# Substitutions in a minibinder against a hemerythrin-like protein

The target is a hemerythrin-like domain-containing protein from Roseimaritima: MSEEKPGNRVTINAAFLQEIKADHQQLKELLDHLRQLSSQPQAIPNHCREYVDLLEQLCDQLAFHFTLEEAYGYFEDALESSPRLDNQACALRAQHAELFVLARDMADGAAQKNLQAVPHCEQLAEQFMTFDKALKAHESAELNLILAALEEDLGGGD

The starting binder has 65 residues: MSKKSKKEKKEEAEEFIEMVKRSVKKRKGLSKAEKRSLLHLLLFAGVSHFDMDDDELIELIELFL

A model of the two together, with the target as the first chain:
């Protein structure tokens, strides 16, 4: 029970919370579905349209997801006082474009290939697994950066 | 392979919140803008990395009120 003084209170827009929850849920559902289909490439010919549609949705959702992360400035404002952590944050932010290009390449390739041919499905599934590994590594590095920032006494206000 | 149980995810979220509490107590002189940016980052992490429910997210928000 501590009353914050006026002017020092931090408020959070309820729309912000709804936005990040919706983003997380949609991205998770897309990735889980793509992981399921990609784990059995021989089954993709039976789900070709769905697979292509999911990859297109992934590109759209990923762009929105990265826009949210960048719009709220969490890499720059929170870590600015530590040059080492700031450099790590900048590198992670740069990976957003790289990950999007990988997703875009998958979606474009899927739209152009004959997905009735199992070898094309196997190639595309391998591309997705490479992307998924890179995305997971990116997310782990983001969490590790946050944890490192919490353990350091980051300067503020100065 | 190894899928985290609901109980394990809840425990990880609690550990993260405790780490945040310790960090906030150590930090002095953060401006309002810096606190907001840190809170946004922590809420995003809470949702994205820990699947926090509303009660957990409110707990994070309350650290910055």
């Amino acid at each position: 029970m501590s009353e914050e003084k006026p002017g020092n209170r931090v408020t959070i827009n309820a729309a912000f919370l709804q936005e990040i929850k919706a983003d997380h849920q949609q991205l998770k559902e897309l990735l889980d579905h793509l992981r399921q289909l990609s784990s059995q490439p021989q089954a993709i010919p039976n789900h070709c349209r769905e697979y292509v549609d999911l990859l297109e949705q992934l590109c759209d959702q990923l762009a929105f997801h990265f826009t949210l992360e960048e719009a709220y400035g969490y890499f720059e404002d929170a870590l600015e006082s530590s040059p080492r952590l700031d450099n790590q944050a900048c590198a992670l932010r740069a990976q957003h474009a790289e990950l999007f290009v990988l997703a875009r390449d998958m979606a474009d390739g899927a739209a152009q290939k004959n997905l009735q041919a199992v070898p094309h499905c196997e190639q595309l599934a391998e591309q997705f697994m490479t992307f998924d590994k890179a995305l997971k590594a990116h997310e782990s590095a983001e969490l590790n950066l946050i944890l490192a920032a919490l353990e350091e006494d980051l300067g503020g206000g100065d | 392979m190894s899928k985290k149980s609901k109980k394990e995810k809840k425990e990880e979220a609690e550990e993260f919140i405790e780490m945040v509490k310790r960090s906030v107590k150590k930090r002095k002189g953060l401006s309002k803008a810096e606190k907001r940016s840190l809170l946004h980052l922590l809420l995003f992490a809470g949702v994205s990395h820990f699947d926090m429910d509303d009660d957990e997210l409110i707990e994070l928000i309350e650290l910055f009120l």

The site is a largely nonpolar surface running from target Val10, Ile12, Phe16 and Ile20 to Leu143, Ile146 and Leu150. Target His24, His65 and Glu69 add polar groups, and a loop from Gly73 to Glu80 lies alongside. The binder lays its second helix across this surface, while its first helix meets the target near Leu150.

All structures and binding outcomes here come from prediction, not measurement. Each candidate is compared with the template, the best design so far.

## Candidate 1: F50P/L57I/F64L

Binder Phe50 rests on target Leu143, while Leu57 and Phe64 only graze the target. Predicted affinity is far lower, and the model finds no reliable bound arrangement. Proline may disrupt the end of the second helix, although the accompanying substitutions could also contribute.

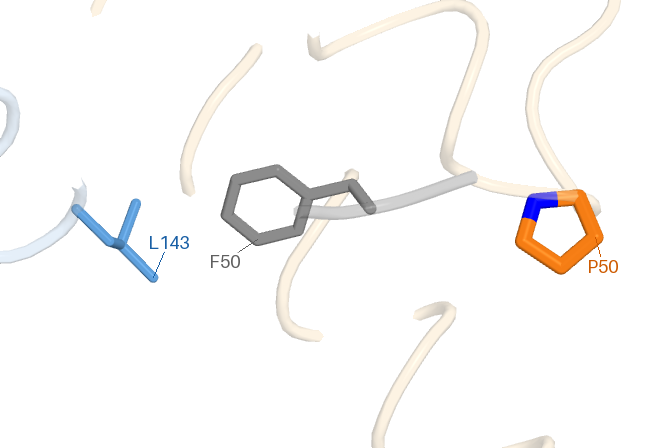
F50P near target Leu143, with the variant laid onto the template's pose; the old side chain is gray, the new one orange and target residues blue. Here and below, any dashes link polar atoms that lie close in one sampled model; the description keeps to bonds found in a majority of the models.

## Candidate 2: R27M/E34S/F44N

Binder Arg27 hydrogen-bonds to the target backbone at Ala149 and Glu152, Glu34 has no lasting contact, and Phe44 lies against target Ile20, His65 and Glu69. The candidate scores below the template. Ser34 gains a hydrogen bond to target Asp77, but Met27 and Asn44 hardly reach the target. Losing both the arginine's bonds and the aromatic ring probably outweighs that gain.

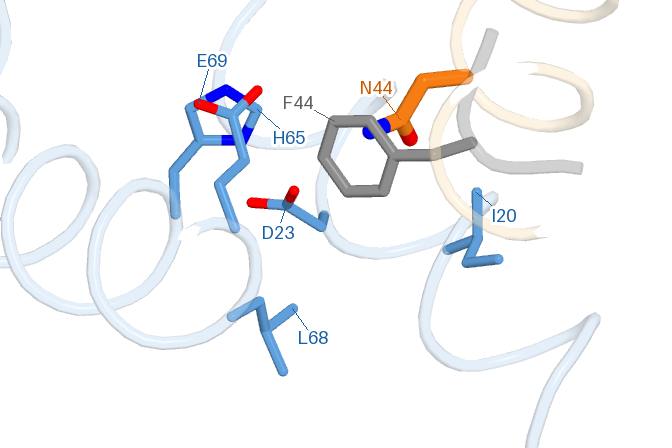
F44N with target Ile20, His65 and Glu69.

## Candidate 3: H40E/S48H/F50Y

Binder His40 contacts target Phe16 and Tyr72, Ser48 brushes His24 and His65, and Phe50 meets Leu143. The predicted effect is positive, and this candidate becomes the template.

Glu40 and Tyr50 keep their predecessors' partners. His48 hydrogen-bonds to target Asp23 and the Ile20 backbone while fitting against His24 and His65. A ring that both fills space and forms hydrogen bonds suits this polar patch, making S48H a plausible, though not isolated, source of the gain.

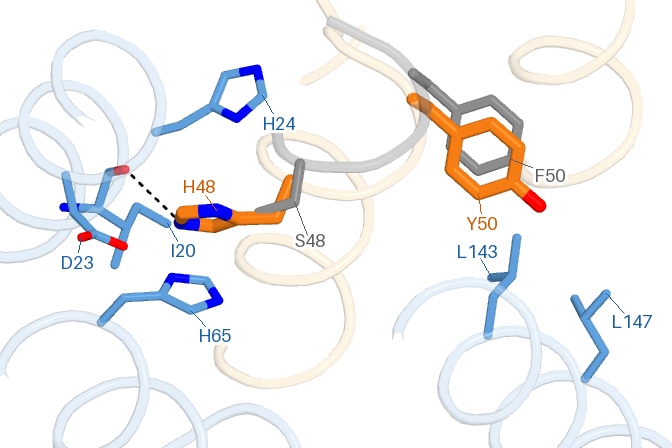
S48H and F50Y with target Ile20, Asp23, His24, His65 and Leu143.

## Candidate 4: R27L/I61L/L65Y

In the new template, binder Arg27 leans on target Leu79, while Ile61 and Leu65 are marginal to the interface. By the model, this candidate is much less likely to bind. Leu27 meets target Leu154 instead, and Leu61 reaches Ile12. Meanwhile binder Ser37, Leu38 and Leu41 lose contacts with target Ala78, Leu79 and Gly73, suggesting a looser hold on that loop.

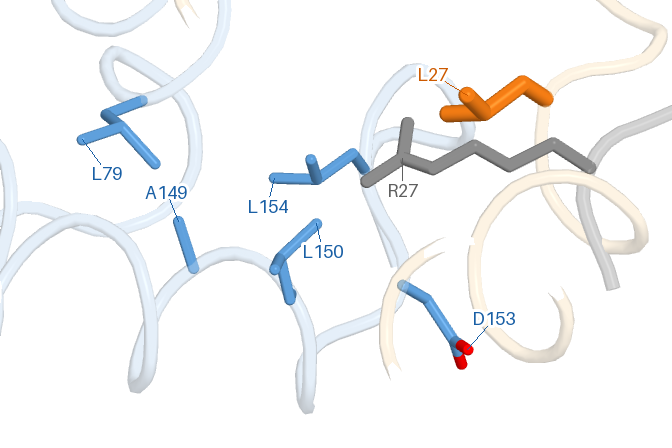
R27L with target Leu79, Asp153 and Leu154.

## Candidate 5: R27E/E40L/Y50W

Binder Arg27 touches target Leu79, Glu40 touches Phe16 and Tyr72, and Tyr50 touches Leu143. The combination is predicted to be strongly deleterious. Leu40 adds target Val10 and Ile12 to its partners and Trp50 retains Leu143, but the binder shifts, losing contacts at Gly73 and Leu79. Glu27 also brings negative charge toward an acidic stretch of the target, which may be unfavorable.

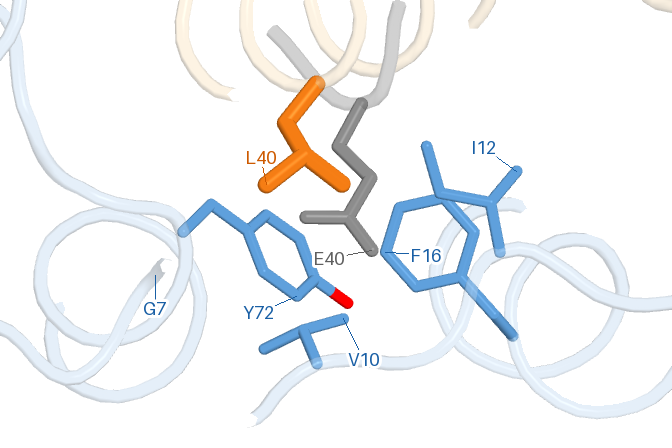
E40L with target Val10, Ile12, Phe16 and Tyr72.

## Candidate 6: L41S/L43I/Y50D

Binder Leu41 nestles between the target's Gly73 loop and Ile146. Leu43 covers target Ile12, Phe16 and Leu17, and Tyr50 covers Leu143. The candidate scores far below the template, with no dependable placement on the target. Serine and aspartate remove nonpolar surface, and isoleucine changes the branching of another interface side chain, so several supports probably weaken together.

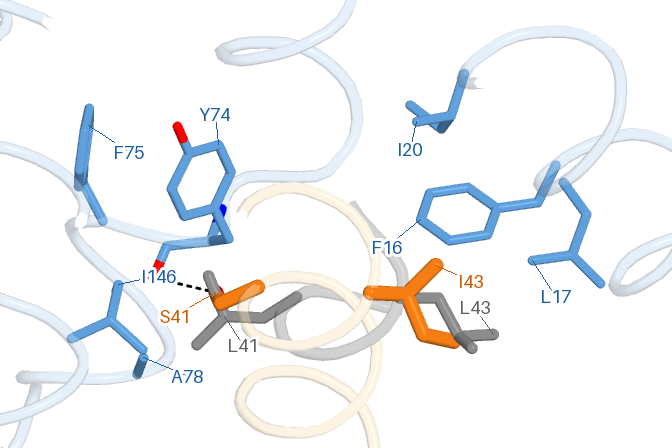
L41S and L43I with target Phe16, Leu17, Tyr74, Phe75 and Ile146.

## Candidate 7: R27T/A45R/D54W

Binder Arg27 contacts target Leu79, Ala45 sits just within reach of Ile146, and Asp54 forms a salt bridge with Lys21. Predicted affinity is much lower, and the binding mode becomes uncertain. Arginine may be too large for the space at position 45, and tryptophan cannot preserve the salt bridge.

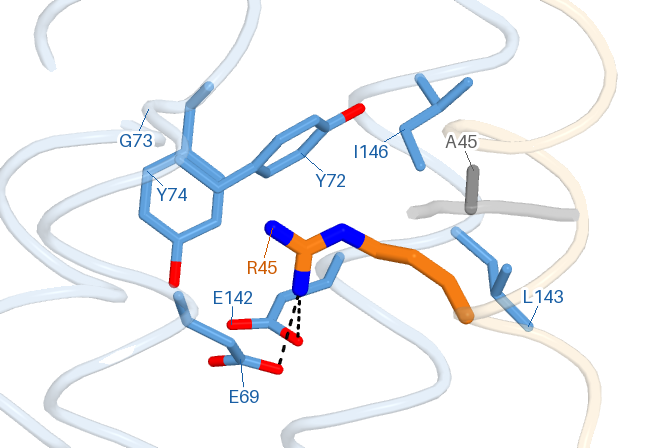
A45R with target Glu69, Tyr74, Glu142 and Ile146.

## Candidate 8: R27Y/L38W/H48L

Binder Arg27 and Leu38 both touch target Leu79, while His48 bonds to Asp23 and the Ile20 backbone. The predicted effect is strongly negative. Trp38 gains a hydrogen bond to the target's Ala78 backbone, but Tyr27 makes little contact. Leu48 still lies against target His24 and His65, without the histidine's hydrogen bonds, so filling this space may not be enough.

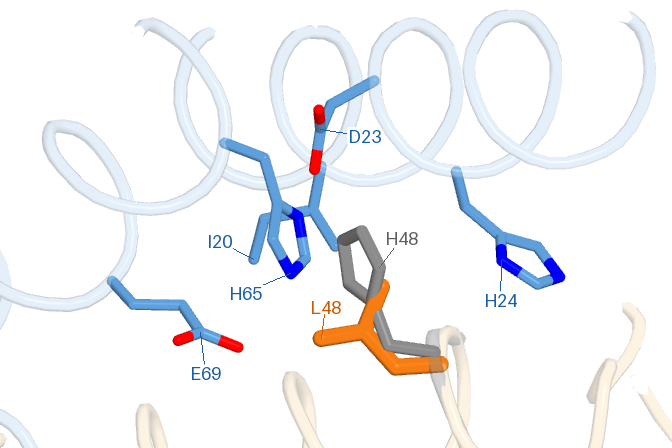
H48L with target Ile20, Asp23, His24 and His65.

## Candidate 9: S23R/E40F/L42M

Binder Ser23 grazes target Leu150, Leu42 presses against it, and Glu40 meets Phe16 and Tyr72. The model rates this candidate far less likely to bind. Arg23 and Met42 both contact Leu150, while Phe40 reaches target Ile20, Leu68 and Glu69 in a shifted complex. Contacts with target Gly73 and Leu79 are lost, perhaps because the added bulk displaces the second helix.

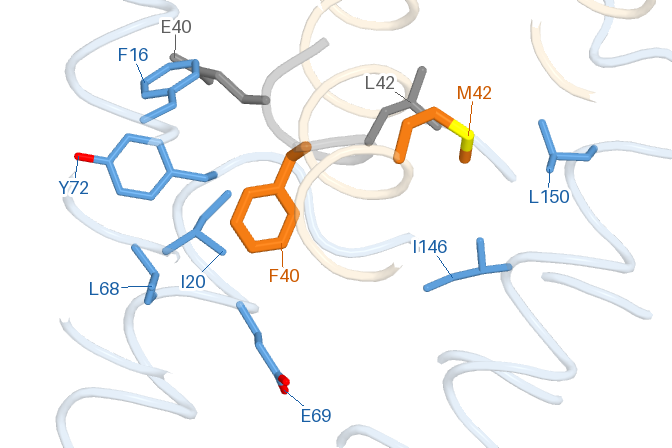
E40F and L42M with target Ile20, Leu68, Glu69, Tyr72 and Leu150.

## Candidate 10: L38W/V47A/F64S

Binder Leu38 rests on target Leu79, Val47 fits against Ile20, Lys21 and His24, and Phe64 skims Val10. Predicted affinity falls steeply. Ala47 keeps only a faint contact with His24, and Ser64 has no persistent partner. Trp38 now meets target Ile12, unlike in candidate 8, which suggests that the helix sits differently once these side chains change size.

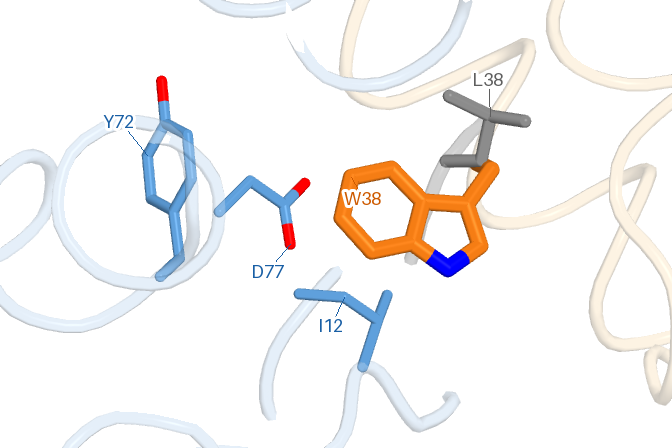
L38W with target Ile12, Tyr72 and Asp77, the template laid onto the candidate's pose.

## Candidate 11: M19L/K32L/F44W

Binder Met19 contacts target Leu147, Leu150 and Glu151, and Lys32 contacts Arg9. Phe44 sits among target Ile20, Leu68, Glu69 and Gly73. The combination is predicted to be beneficial, and it is carried forward as the template.

Leu19 keeps the same partners, while Leu32 settles on target Asn8 and Val10. Trp44 retains the phenylalanine's contacts and adds target His65. The larger ring may fill this hollow more completely, and replacing Lys32 removes a positive charge beside target Arg9. Their separate contributions are unknown.

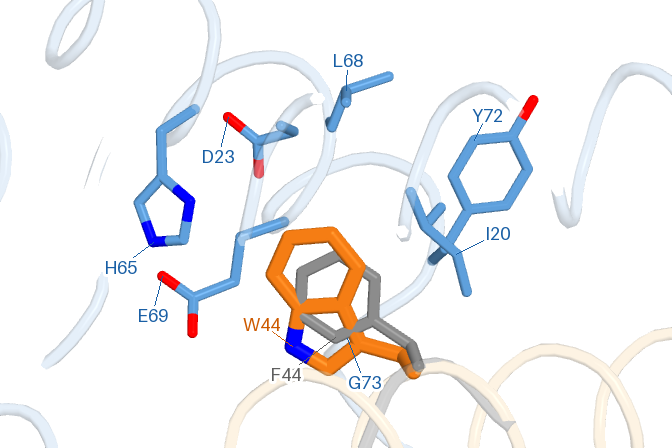
F44W with target Ile20, His65, Leu68, Glu69 and Gly73.

## Candidate 12: R36E/W44H/L57F

Binder Arg36 lies on target Val10, Trp44 spans the hollow between Ile20 and Gly73, and Leu57 lightly touches Leu17 and Lys21. This candidate scores far below the template. His44 hydrogen-bonds to target Glu69 but gives up the other tryptophan contacts. Phe57 moves closer to its partners, yet contacts at target Val10 and Ile12 are lost. As with asparagine earlier, a smaller polar residue seems a poor fit at position 44.

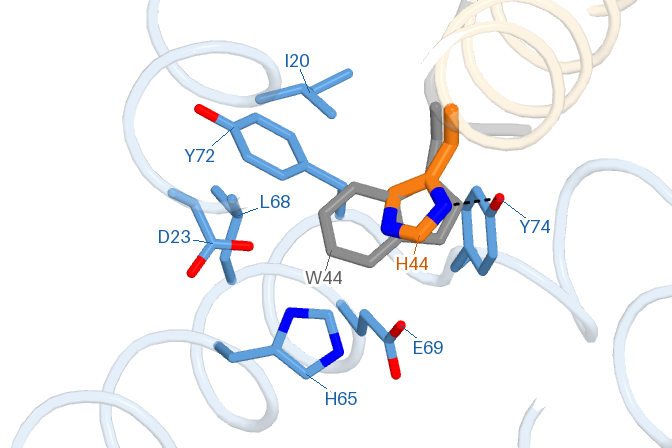
W44H with target Ile20, His65, Leu68 and Glu69.

## Candidate 13: A33Q/F64Y/L65D

Binder Ala33 has no stable target contact, Phe64 rests on target Val10, and Leu65 brushes Arg9 and Val10. Predicted affinity is lower. Gln33 remains out of contact and Asp65 lies against Arg9, while Tyr64 only grazes Val10. Weaker cover of that valine may matter, but these small differences do not clearly explain the result.

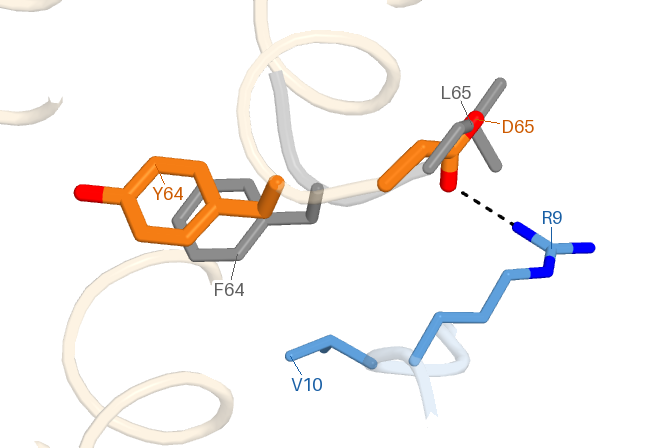
L65D and F64Y with target Arg9 and Val10.

## Candidate 14: L41M/H48Y/Y50Q

Binder Leu41 contacts target Gly73, Tyr74, Phe75 and Ile146, His48 bonds to Asp23 and the Ile20 backbone, and Tyr50 meets Leu143. The predicted effect is negative and large. Met41 turns up at target Ile12 and Ile20, Tyr48 lies against His24 and Lys28 without the former hydrogen bonds, and Gln50 makes no sustained contact. Such different partners suggest that the helix has lost its original seating.

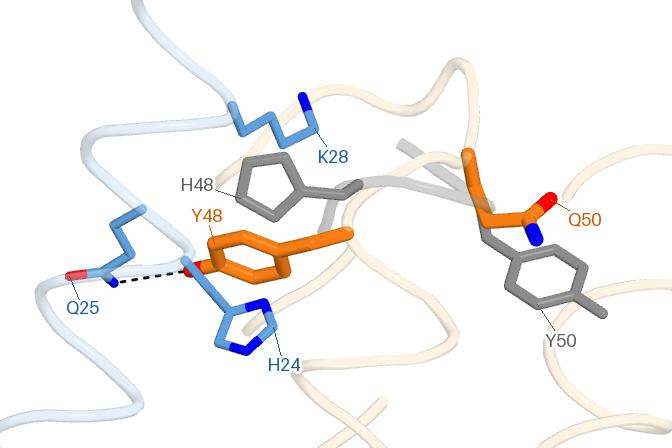
H48Y and Y50Q with target His24, Gln25 and Lys28, the template laid onto the candidate's pose.

## Candidate 15: L32I/R36M/E40T

Binder Leu32 touches target Asn8 and Val10, Arg36 also touches Val10, and Glu40 meets Phe16 and Tyr72. The model makes this candidate less likely to bind. Thr40 keeps its aromatic partners and adds Val10, but Ile32 loses contact and Met36 scarcely reaches target Ile12. Binder Lys35 and Phe64 also leave Val10, so the cost may lie in loosening this end of the interface.

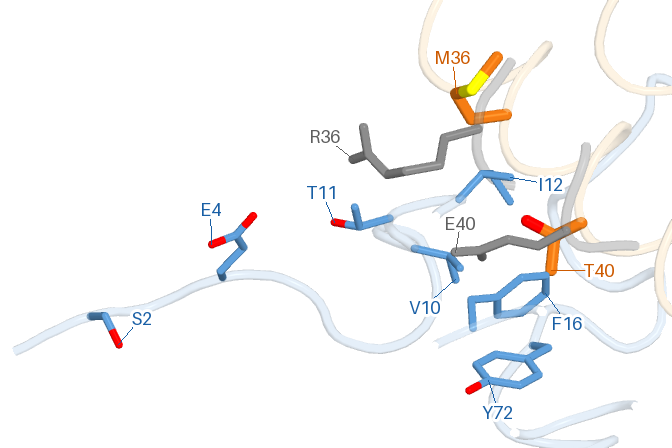
E40T and R36M with target Val10, Ile12, Phe16 and Tyr72.

## Candidate 16: R22D/L39V/H48N

Binder Arg22 contacts target Leu154, Leu39 contacts Ile12, and His48 bonds to Asp23 and the Ile20 backbone. The substitutions are together predicted to be deleterious. Val39 retains Ile12, whereas Asp22 has no regular partner. Asn48 hydrogen-bonds to target His24 but loses the histidine's other contacts, suggesting that polarity alone cannot replace its reach and shape.

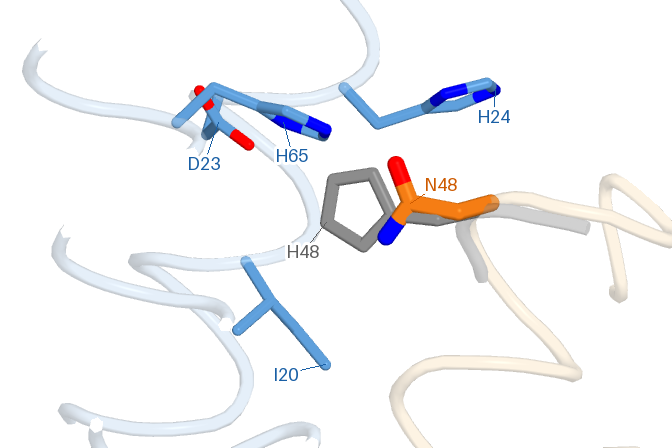
H48N with target Ile20, Asp23, His24 and His65.

## Candidate 17: F16Y/R27F/S37N

Binder Phe16 covers target Leu147 and Leu150, and Ser37 touches Ala78. In this template, Arg27 contacts target Leu79, bonds to the Ala149 backbone and forms a salt bridge with Asp153. Predicted affinity is far lower. Tyr16 keeps only Leu147, Asn37 brushes target Asp77, and Phe27 lies on Leu154. Binder Lys26 gains hydrogen bonds to the target backbone, but these apparently cannot offset the lost arginine interactions and packing.

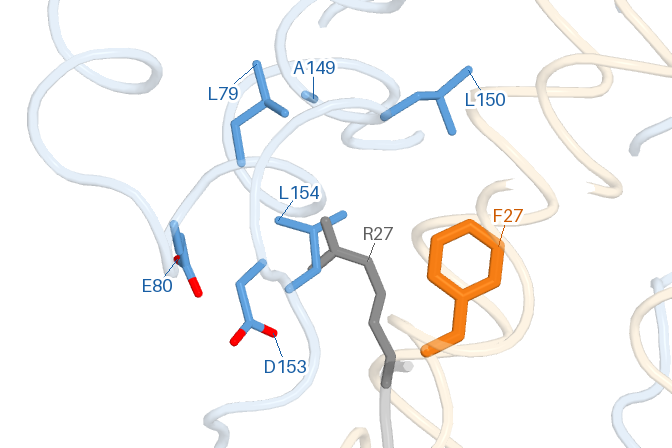
R27F with target Leu79, Ala149, Asp153 and Leu154.

## Candidate 18: V20N/R22F/D51A

Binder Val20 grazes target Leu150, Arg22 lies on Leu154, and Asp51 hydrogen-bonds to His24. The candidate scores far below the template and yields no convincing complex. Alanine cannot make the aspartate's side-chain hydrogen bond, and a polar residue at position 20 might disturb the binder's own packing. Neither explanation is tested separately.

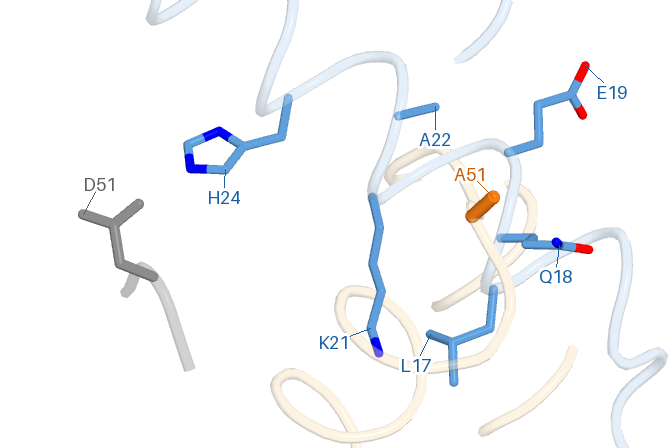
D51A with target Lys21 and His24, the variant laid onto the template's pose.

## Candidate 19: V20F/R27Y/L32A

Binder Val20 skims target Leu150, Arg27 pairs with Asp153 and the Ala149 backbone, and Leu32 covers Asn8 and Val10. The predicted effect is negative. Phe20 adds no appreciable contact, and Ala32 barely reaches Val10. Tyr27 hydrogen-bonds to target Asp153 but, being uncharged, cannot form the salt bridge. Weaker contacts at both positions 27 and 32 are a likely cause.

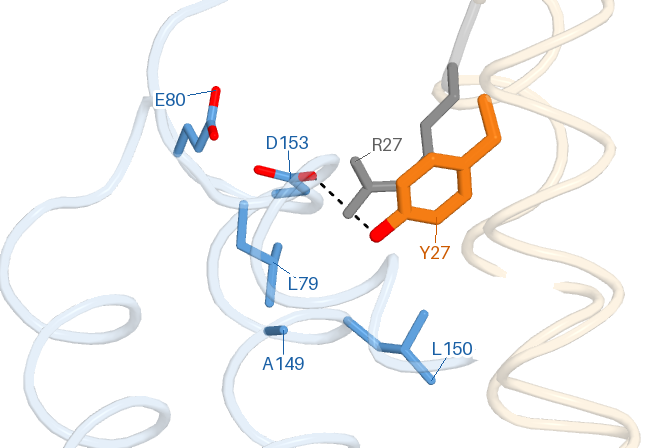
R27Y with target Leu79, Ala149 and Asp153.

## What the target wants from a binder

Candidate 11 is the best design overall. It carries M19L/K32L/H40E/F44W/S48H/F50Y and scores above the starting binder, with a confidently predicted interface.

Its sequence is: MSKKSKKEKKEEAEEFIELVKRSVKKRKGLSLAEKRSLLELLLWAGVHHYDMDDDELIELIELFL

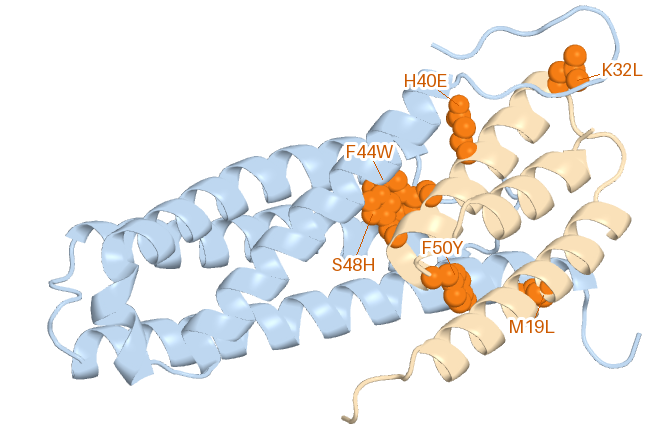
The whole final complex, with the target pale blue, the binder pale orange and side chains that differ from the start as orange spheres.

Because substitutions always come in groups, preferences at single positions are inferences. The predictions favor a second helix with a closely fitted nonpolar face. A large aromatic residue at binder position 44, tryptophan in the best design, fills the hollow by target Ile20, His65 and Leu68. Binder Leu41 holds the target's Gly73 loop and Ile146, Leu43 covers Ile12 and Phe16, and Val47 fits against Ile20 and His24. At the ends, binder Leu32 covers target Val10, and Tyr50 or Phe50 covers Leu143. From the first helix, binder Phe16 and Leu19 meet target Leu147 and Leu150.

The favored polar residues have specific partners. Binder His48 bonds to target Asp23 and the Ile20 backbone, and Arg27 reaches Asp153 and the Ala149 backbone; every candidate that replaces either is predicted to bind less well. Binder Asp51 and Asp54 pair with target His24 and Lys21.

The predictions disfavor smaller polar residues at binder positions 41, 44 and 50, proline in the second helix, and added bulk at positions 38 and 45. Leucine or phenylalanine at position 40 accompanies a shifted complex and much lower predicted affinity. New contacts appear to help most when they leave the second helix seated and its existing interactions intact.